# Nanobody Mutations Against a Response Regulator from Aggregatilinea

The target is a response regulator from Aggregatilinea, possibly one domain of it, and the binder is a nanobody. Residues are numbered sequentially along each chain shown.

Target sequence: MLKVERMATILIIEDELVLQRTLRRLLELEGHIVIAADNGIHGVKAAQEHKPDLIFCDIRMPALDGYGTLARLQQSQATASIPFVFMTAKASRTDIEQGLSLGIDNYLTKPFEASELLTIVNDKLYPG

Starting nanobody, the first template: QVKLEESGGGLVQAGGSLRLSCAASGSINRGYAIGWFRQAPGKEREFVADISLGNGSTYYADSVKGRFTIYRDNYKNTVYLQMNSLKPEDTAVYYCNAANLLTLEDYWGQGTQVTVSS

Predicted starting complex, target first:
């Protein structure tokens, strides 16, 4: 299967609206369906409803942060196996250690460019 | 860098229309999306609409779909927001934003006030 011909559903959980809009546009230009959520609570609901193929989630968000979001998704078999990538302005030692303890080994550090995001998308959608 | 100059705001009665303009200059190119966000007093800024300078595709927030139209001037990196059937809840400062889809950097205008009276 060629990458260009495969449509995936990607969930973006990001409370900063400019970045959220920009990522939606970028991923839609690459042929993907994008679901956006502006906080972790809405993100969990969107993941349960749409069962996306890949989730990008900001770590720092009010109320339910990225780790809380991931923890809730891991409580349900329906969403626990969805590939999950953190986005962060700065990955503290604590953030990295917490992500590793939850099995997350991919972080996308802000600021990043489109090519870095798209590399992760390709790696998660086409792991061979 | 990119500079954005908004104009066209003002006071209008409910049901009326306004057209906002955002003139972009500097290192703007077809890799950008230009659009509008708005912020009412005491509320968080929210997305309104944008347009890709590359392929002309448009995107609208649900609250404005069918009432607002975003379009560009093909010759002058200027983006317009035609706002029809205005409601008091459209009252806000409207900010133009330009985002580079490759580098993810963005730029803001200074904002223009739109006031819709009942």
């Amino acid at each position: 299967m060629l990458k260009v011909e495969r449509m995936a559903t990607i969930l973006i959980i990001e409370d900063e609206l400019v970045l959220q809009r920009t990522l939606r546009r970028l991923l839609e230009l690459e042929g993907h369906i994008v679901i956006a959520a502006d906080n972790g609570i809405h993100g969990v609901k969107a993941a349960q409803e749409h069962k996306p193929d890949l989730i990008f989630c900001d770590i720092r968000m009010p109320a339910l942060d990225g780790y809380g979001t991931l923890a809730r998704l891991q409580q349900s078999q329906a969403t626990a196996s969805i590939p999950f990538v953190f986005m962060t302005a700065k990955a503290s030692r604590t953030d990295i250690e917490q992500g590793l303890s939850l099995g997350i080994d991919n972080y996308l550090t802000k600021p990043f460019e489109a090519s870095e995001l798209l590399t992760i998308v390709n790696d998660k959608l086409y792991p061979g | 860098q990119v500079k954005l100059e908004e104009s066209g705001g003002g006071l209008v009665q409910a049901g009326g229309s306004l057209r906002l303009s955002c003139a972009a200059s500097g290192s703007i190119n077809r890799g950008y999306a230009i659009g509008w966000f708005r912020q009412a007093p005491g509320k968080e800024r929210e997305f309104v609409a944008d347009i890709s300078l590359g392929n002309g595709s448009t995107y609208y927030a649900d609250s404005v779909k069918g009432r607002f139209t975003i379009y560009r001037d093909n010759y002058k990196n200027t983006v317009y927001l035609q706002m029809n059937s205005l409601k008091p809840e459209d009252t806000a400062v409207y900010y133009c934003n330009a985002a580079n889809l490759l580098t993810l950097e963005d730029y803001w205008g200074q904002g223009t006030q739109v006031t819709v009276s009942s």

Every structure and every outcome described here is computed; nothing has been measured at the bench.

## 1. Gly35→Phe + Asn97→Arg

What happens when the binder's Gly35, in CDR1, becomes Phe while Asn97, in CDR3, becomes Arg?

Prediction: the variant ranks worse, so the template stays as it is. Phe35 packs on target Arg21 and Arg25, where Gly35 made only slight contact with Arg21. Arg97 still packs on Val18 but exchanges Asn97's hydrogen bond to Arg21 for one to Thr22. Nearby, Phe37 and Asp50 lose their packing on Arg21. One likely reason is charge: Arg97 adds a positive group beside a target surface already rich in arginine.

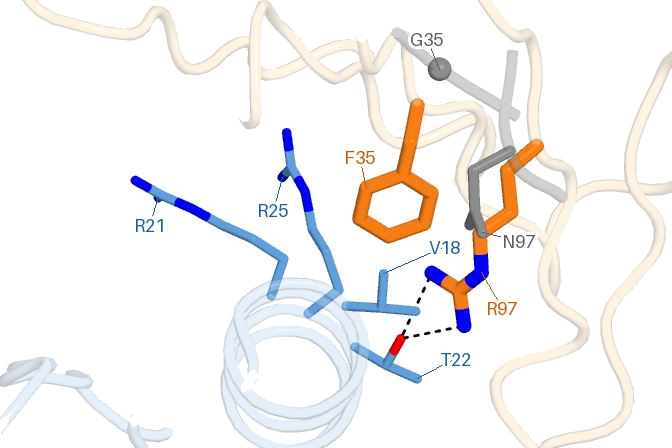
Close-up of Gly35→Phe and Asn97→Arg with target residues Val18, Arg21, Thr22 and Arg25; the old side chains are gray, the new ones orange and the target's residues blue. Here and below, any dashes link polar atoms that lie close in one sampled model; a bond that most other predictions lack is treated as absent in the text.

## 2. Thr58→Asp + Leu101→Met

Does the starting template gain from Asp at position 58 in CDR2 and Met at position 101 in CDR3?

Prediction: binding is weaker, and neither mutation is kept. Asp58 grazes target Arg25 just as Thr58 did. Met101 keeps Leu101's packing on Thr22 and Arg25 and adds Leu26. The contacts therefore don't explain the drop.

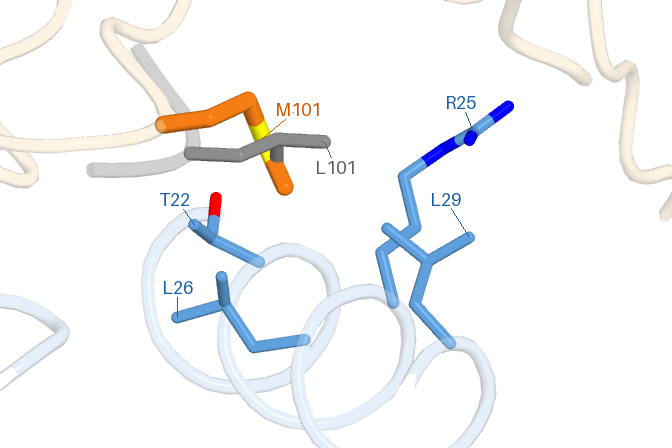
Close-up of Leu101→Met with target residues Thr22, Arg25, Leu26 and Leu29.

## 3. Ala33→Val + Gly54→Ile

How does the same template respond to two larger apolar side chains, Val33 in CDR1 and Ile54 in CDR2?

Prediction: the pair is favored by the calculation, and both mutations enter the template. Val33 packs on target Arg21 and Arg25, whereas Ala33 only brushed Arg25. Ile54 lightly touches Leu29, which Gly54 did not reach. There are costs: Tyr59 loses its packing on Arg24, and Leu101 its packing on Thr22. The added apolar surface probably helps, though the two mutations were not tested apart.

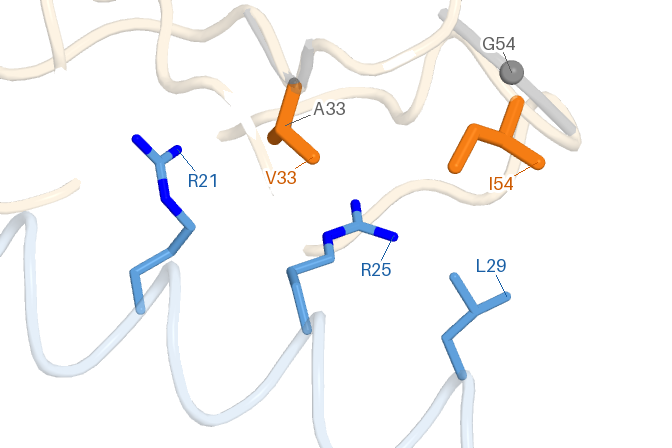
Close-up of Ala33→Val and Gly54→Ile with target residues Arg21, Arg25 and Leu29.

## 4. Ala99→Ile + Asn100→Val

Can two neighboring CDR3 positions, 99 and 100, take branched apolar side chains?

Prediction: the variant is far inferior by the score, and the template holds. In the template, Ala99 packs on target Thr22 and Asn100 lightly touches it. With Ile99 and Val100, the model no longer settles on a reliable interface, so there are no new contacts to compare. The extra bulk may be poorly accommodated, but which mutation matters more is unknown.

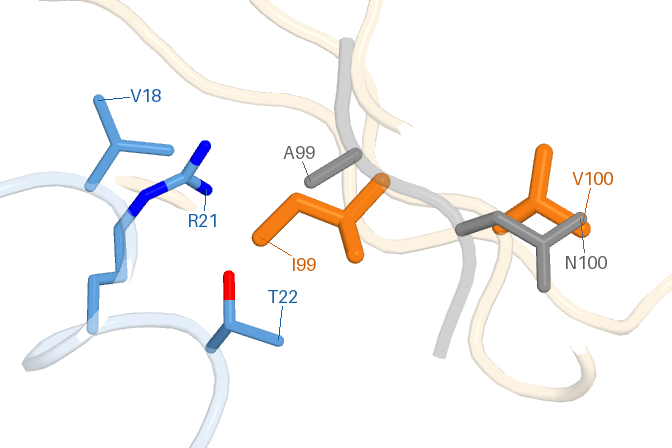
Close-up of Ala99→Ile and Asn100→Val with target residues Val18, Arg21 and Thr22.

## 5. Ile51→Val + Asn100→Pro

What if Ile51 in CDR2 is trimmed to Val and Asn100 in CDR3 becomes Pro?

Prediction: this is strongly disfavored by the calculation, and the template is unchanged. The mutated residues look much as before, Val51 lightly touching target Arg25 and Pro100 lightly touching Thr22. The losses lie beside them in CDR3: Ala99 no longer packs on Thr22, nor Leu104 on Glu113. Tyr59 regains its packing on Arg24. Pro100 shares a loop with the lost contacts, which makes it a suspect, but the pair cannot be separated.

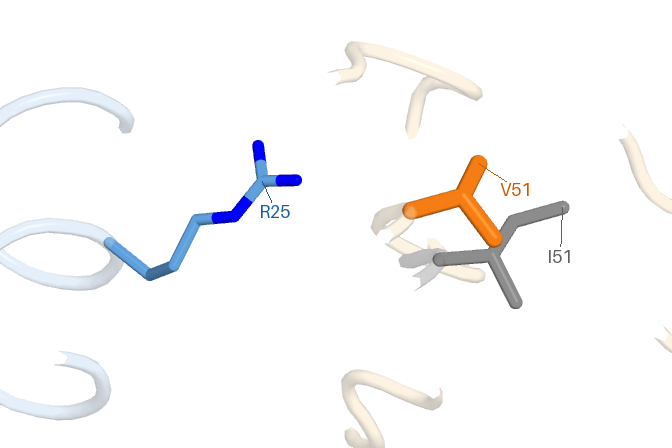
Close-up of Ile51→Val with target residue Arg25.

## 6. Ser52→Arg + Thr58→Tyr

Do longer side chains at CDR2 positions 52 and 58 improve the template?

Prediction: binding stays about the same, so neither mutation is adopted. Arg52's side chain hydrogen-bonds to the backbone of target Arg25 and packs on Leu29, well beyond Ser52's light touch. Tyr58, however, has no lasting contact. Asp50 gains packing on Arg25 but loses its backbone hydrogen bond there, and Ser57 keeps only one of its hydrogen bonds to that residue. Gains and losses may simply offset each other.

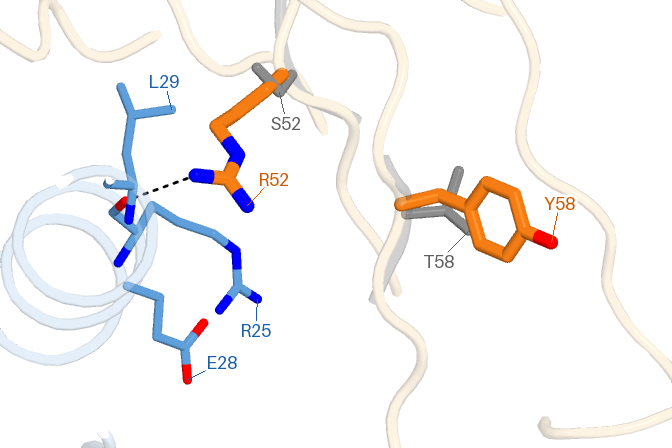
Close-up of Ser52→Arg and Thr58→Tyr with target residues Arg25, Glu28 and Leu29.

## 7. Asn97→Lys + Thr103→His

Would Lys at position 97 and His at position 103, both in CDR3, serve the template?

Prediction: the variant ranks far worse, and the template stands. Asn97 had packed on target Val18 and hydrogen-bonded to Arg21, while Thr103 lightly touched Phe112 and Glu113. The variant yields no dependable interface. Lys97 would bring positive charge toward Arg21, a plausible problem, though His103 may contribute too.

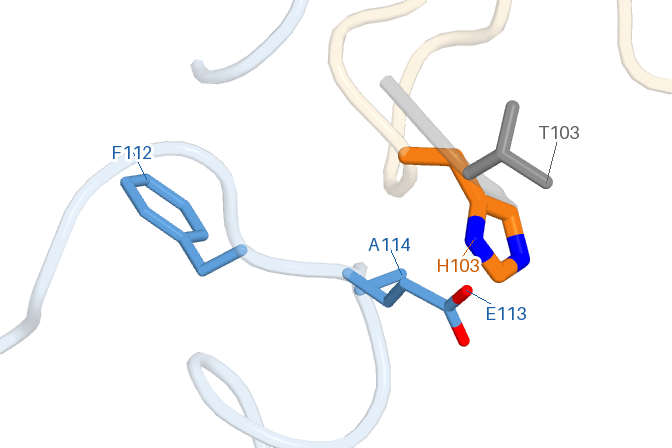
Close-up of Thr103→His, laid onto the earlier design's pose, with target residues Phe112, Glu113 and Ala114.

## 8. Thr58→Asp + Asn97→Ile

If position 97 becomes apolar, as Ile, and Asp returns at position 58, how does the template fare?

Prediction: the pair is expected to diminish binding, and it is not carried forward. Ile97 still packs on target Val18 but gives up the hydrogen bond to Arg21. Val33, Phe37 and Asp50 also stop packing on Arg21, while Leu104 gains Leu23. Asp58 touches Arg25 as lightly as Thr58 did. An apolar side chain cannot replace Asn97's polar contact, which may be part of the cost.

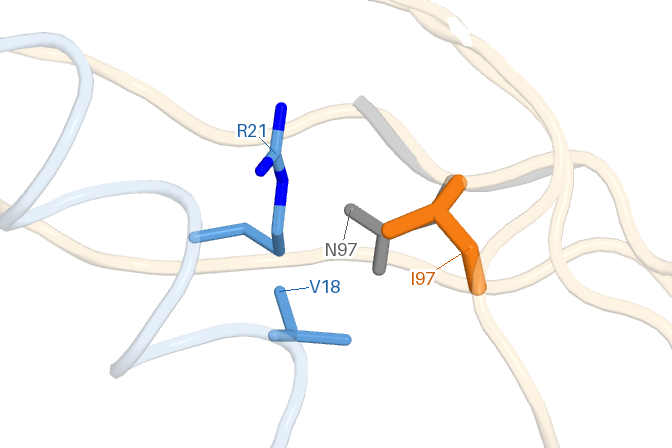
Close-up of Asn97→Ile with target residues Val18 and Arg21.

## 9. Asp50→Gly + Asn100→Arg

What does the template lose or gain when CDR2's Asp50 becomes Gly and CDR3's Asn100 becomes Arg?

Prediction: binding is much weaker, and the template remains. Asp50 forms salt bridges with target Arg21 and Arg25; Asn100 only grazes Thr22. No trustworthy interface emerges for the variant. Gly50 has no charged side chain to pair with the arginines, and Arg100 adds a positive charge, so either could be at fault.

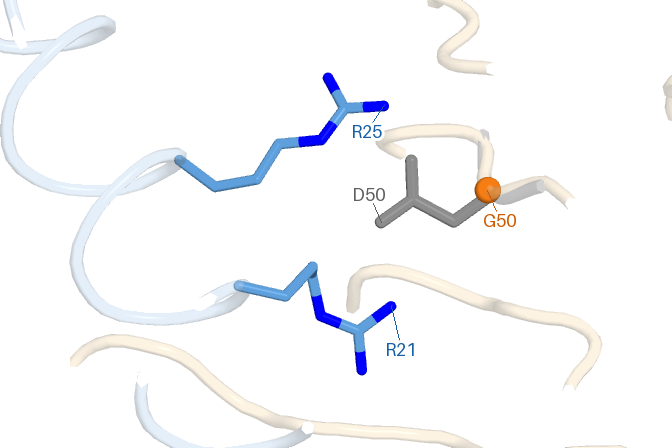
Close-up of Asp50→Gly, laid onto the earlier design's pose, with target residues Arg21 and Arg25.

## 10. Tyr59→Phe + Asp106→Glu

How much do two small changes matter, Tyr59 to Phe in CDR2 and Asp106 to Glu in CDR3?

Prediction: a great deal, since the variant is far inferior by the score and is set aside. Tyr59 packs on target Arg25 and Glu28 and hydrogen-bonds to Glu28. Phe59, lacking the hydroxyl, loses those contacts and packs on Arg24 instead. Glu106 keeps Asp106's packing on Val18. The lost polar contact is a reasonable explanation, but not an isolated one.

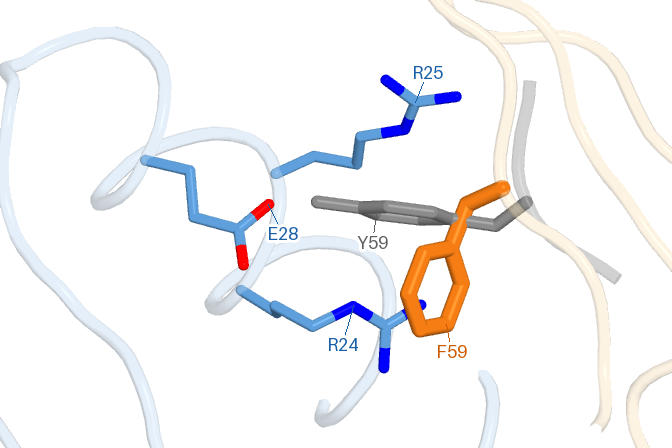
Close-up of Tyr59→Phe with target residues Arg24, Arg25 and Glu28.

## 11. Asp50→Trp + Thr103→Gly

Can a large aromatic stand in for Asp50 if Thr103, in CDR3, is reduced to Gly?

Prediction: the combination is heavily disfavored, leaving the template intact. Again the model finds no interface it can support. Trp50 has size but no negative charge, so it could not maintain the salt bridges with target Arg21 and Arg25. Gly103 also removes a side chain that touched Phe112 and Glu113, and its share is unknown.

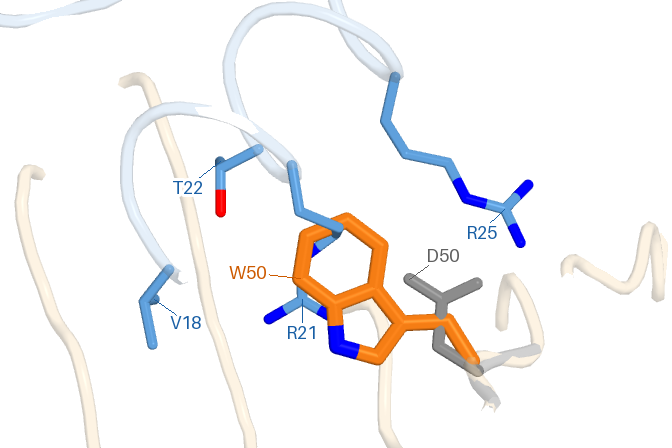
Close-up of Asp50→Trp, laid onto the earlier design's pose, with target residues Val18, Arg21, Thr22 and Arg25.

## 12. Asn97→Ser + Leu101→Ile

Is the template helped by a smaller polar residue, Ser97, together with Ile101, both in CDR3?

Prediction: the variant ranks far worse, and the template does not move. Ser97 retains the hydrogen bond to target Arg21 but no longer packs on Val18, plausibly because it is smaller. Ile101 packs on Arg25 and Leu26, more firmly than Leu101's light touches, yet loses touch with Thr22, Leu29 and Ala114. These changes seem modest beside so large a drop.

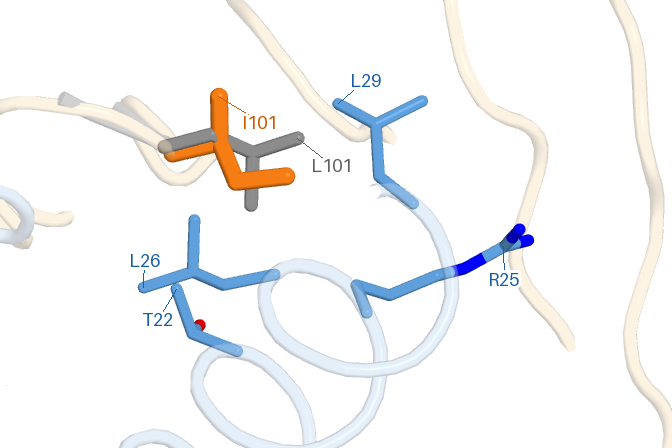
Close-up of Leu101→Ile with target residues Thr22, Arg25, Leu26 and Leu29.

## 13. Leu102→Asp + Leu104→Phe

What follows when CDR3 receives an acidic residue at 102 and an aromatic one at 104?

Prediction: the pair is expected to boost binding, and both mutations join the template. Asp102 keeps the backbone-to-backbone hydrogen bond with target Ala114. Leu104 packed on Phe112 and Glu113; Phe104 packs on Leu19, Thr22, Leu23, Leu26, Phe112 and Ala114. Tyr59 also regains packing on Arg24. The larger aromatic side chain probably covers more of this mostly apolar patch, although Asp102's share is untested.

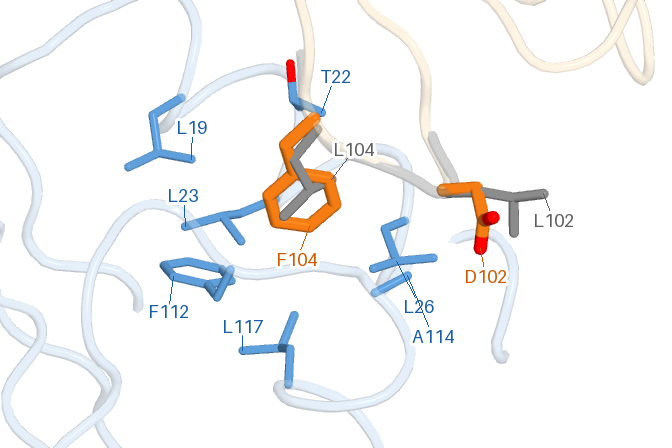
Close-up of Leu102→Asp and Leu104→Phe with target residues Leu19, Thr22, Leu23, Leu26, Phe112, Ala114 and Leu117.

## 14. Ser52→Leu + Tyr59→Arg

Starting from that updated template, what do Leu52 and Arg59, both in CDR2, bring?

Prediction: the variant is superior by the score and becomes the template. Leu52 packs on target Arg25, which Ser52 barely reached. Arg59 packs on Arg24 and Arg25 despite lying near Arg24's like charge. Elsewhere, Ile54 now packs on Leu29 and Leu101 on Leu26, while Val33 loses Arg25 and Asp50 its backbone hydrogen bond to Arg25. Leu52's larger apolar surface may help; why Arg59 is tolerated is unclear.

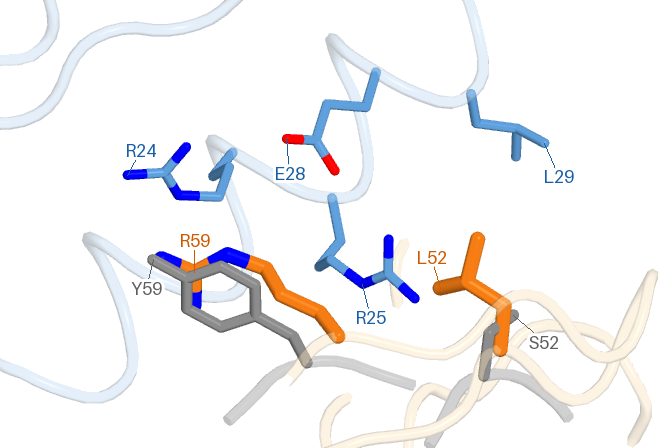
Close-up of Ser52→Leu and Tyr59→Arg with target residues Arg24, Arg25, Glu28 and Leu29.

## 15. Val33→Ile + Phe104→Trp

Does going larger still, with Ile33 in CDR1 and Trp104 in CDR3, improve this template?

Prediction: binding is weaker, and Val33 and Phe104 are retained. Yet both new residues gain contacts. Ile33 adds target Thr22 and Arg25 to Arg21, and Trp104 adds Leu117 and a hydrogen bond to Phe112's backbone. In return, Ala99 loses Thr22, Leu101 loses Arg25, and Arg59 comes near Arg25's like charge. The extra bulk may disturb its neighbors.

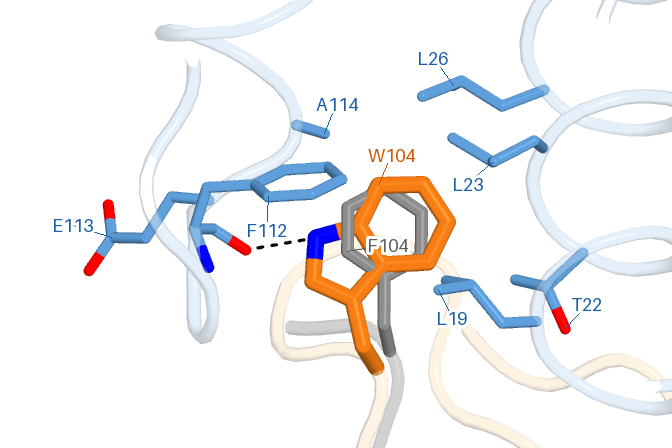
Close-up of Phe104→Trp with target residues Leu19, Thr22, Leu23, Leu26, Phe112, Glu113 and Ala114.

## 16. Ser57→Asn + Leu101→Phe

How does the template take Asn57 in CDR2 and Phe101 in CDR3?

Prediction: very poorly, with the variant ranking far worse and the template kept. The nanobody is modelled in a different pose. Ser57's hydrogen bonds to target Arg25 give way to Asn57's with Leu29's backbone and Glu30. Phe101 packs on Thr22, Leu26, Glu113 and Ala114 rather than on Arg25 and Leu26. The larger Phe101 may not fit the original arrangement, but either mutation could have caused the shift.

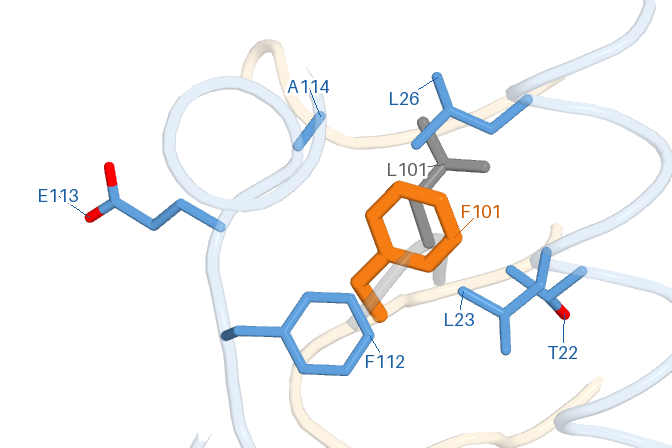
Close-up of Leu101→Phe, with the old binder laid onto the new pose, and target residues Thr22, Leu23, Leu26, Phe112, Glu113 and Ala114.

## 17. Asn97→Ala + Phe104→Leu

What if CDR3 loses side-chain size at both 97 and 104?

Prediction: binding is much weaker, and the template keeps both residues. Ala97 only skims target Val18 and has no hydrogen bond to Arg21. Leu104 packs on Leu23, Phe112 and Glu113 but gives up Leu19, Thr22, Leu26 and Ala114. Arg59 gains a salt bridge with Glu28, which evidently does not compensate. Lost polar contact and lost apolar coverage both fit the result.

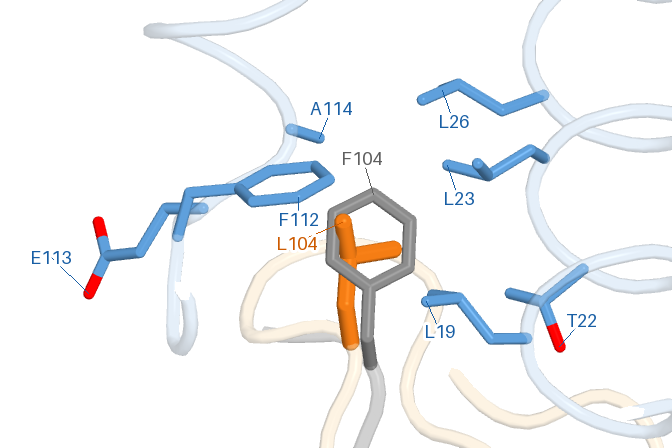
Close-up of Phe104→Leu with target residues Leu19, Thr22, Leu23, Leu26, Phe112, Glu113 and Ala114.

## 18. Asp50→Gln + Phe104→Leu

Can the neutral Gln50 replace Asp50 when Leu also returns at position 104?

Prediction: the pair is strongly disfavored by the calculation, and the template survives unchanged. The model offers no interface firm enough to interpret. Gln50 is polar but uncharged, so it cannot form Asp50's salt bridges with target Arg21 and Arg25. Leu104 may add to the loss.

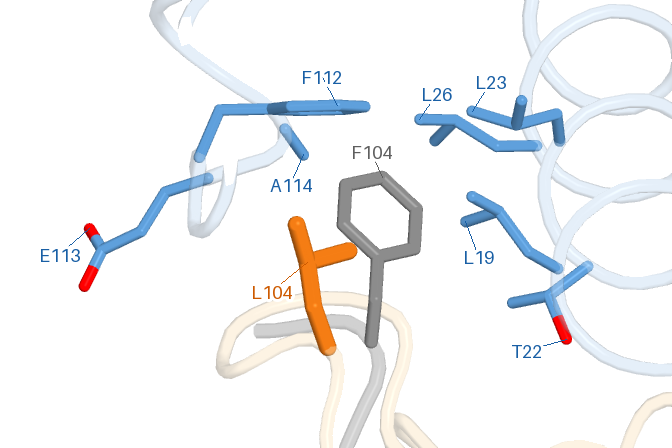
Close-up of Phe104→Leu, laid onto the earlier design's pose, with target residues Leu19, Thr22, Leu23, Leu26, Phe112, Glu113 and Ala114.

## The best design

The overall best is the template set by Ser52→Leu + Tyr59→Arg. It also carries Ala33→Val, Gly54→Ile, Leu102→Asp and Leu104→Phe, and is predicted to bind far better than the starting nanobody.

Final nanobody: QVKLEESGGGLVQAGGSLRLSCAASGSINRGYVIGWFRQAPGKEREFVADILLINGSTRYADSVKGRFTIYRDNYKNTVYLQMNSLKPEDTAVYYCNAANLDTFEDYWGQGTQVTVSS

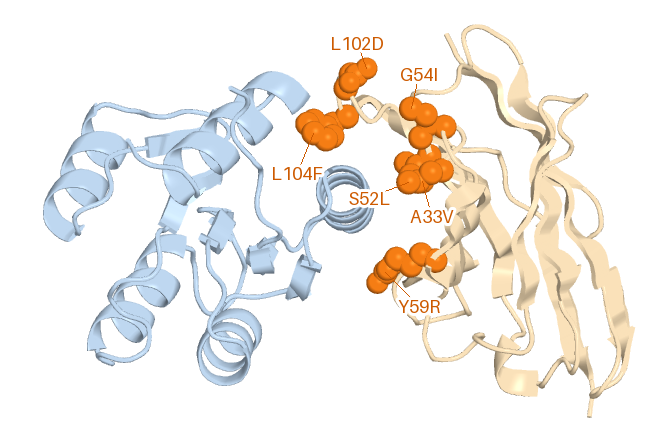
The whole final complex, with the target pale blue, the binder pale orange and the side chains that differ from the start shown as orange spheres.

## What this target wants from a binder

The predictions favor a negative charge at binder position 50, facing target Arg21 and Arg25. Gly, Trp and Gln there all left no reliable interface, though each arrived with a second mutation. They also favor Asn97, which both packs on Val18 and hydrogen-bonds to Arg21. Arg, Lys, Ile, Ser and Ala all ranked worse, again always in pairs.

At position 104, the predictions favor Phe for the patch formed by Leu19, Thr22, Leu23, Leu26, Phe112, Glu113 and Ala114. Leu covers less of it, and Trp ranked worse despite touching more. Around the arginines and Leu29, medium-sized apolar side chains do well at 33, 52 and 54, although the larger Ile33 came with a loss.

Position 59 seems to need a polar group: Tyr and Arg appear in successful templates, whereas Phe ranked far worse alongside Glu106. Leu101 is best left alone, since Met, Ile and Phe all came with losses. The same caution applies to Ala99 and Asn100, and Asp58 never helped. Above all, new contacts are no guarantee of a better prediction when they disturb the residues around them.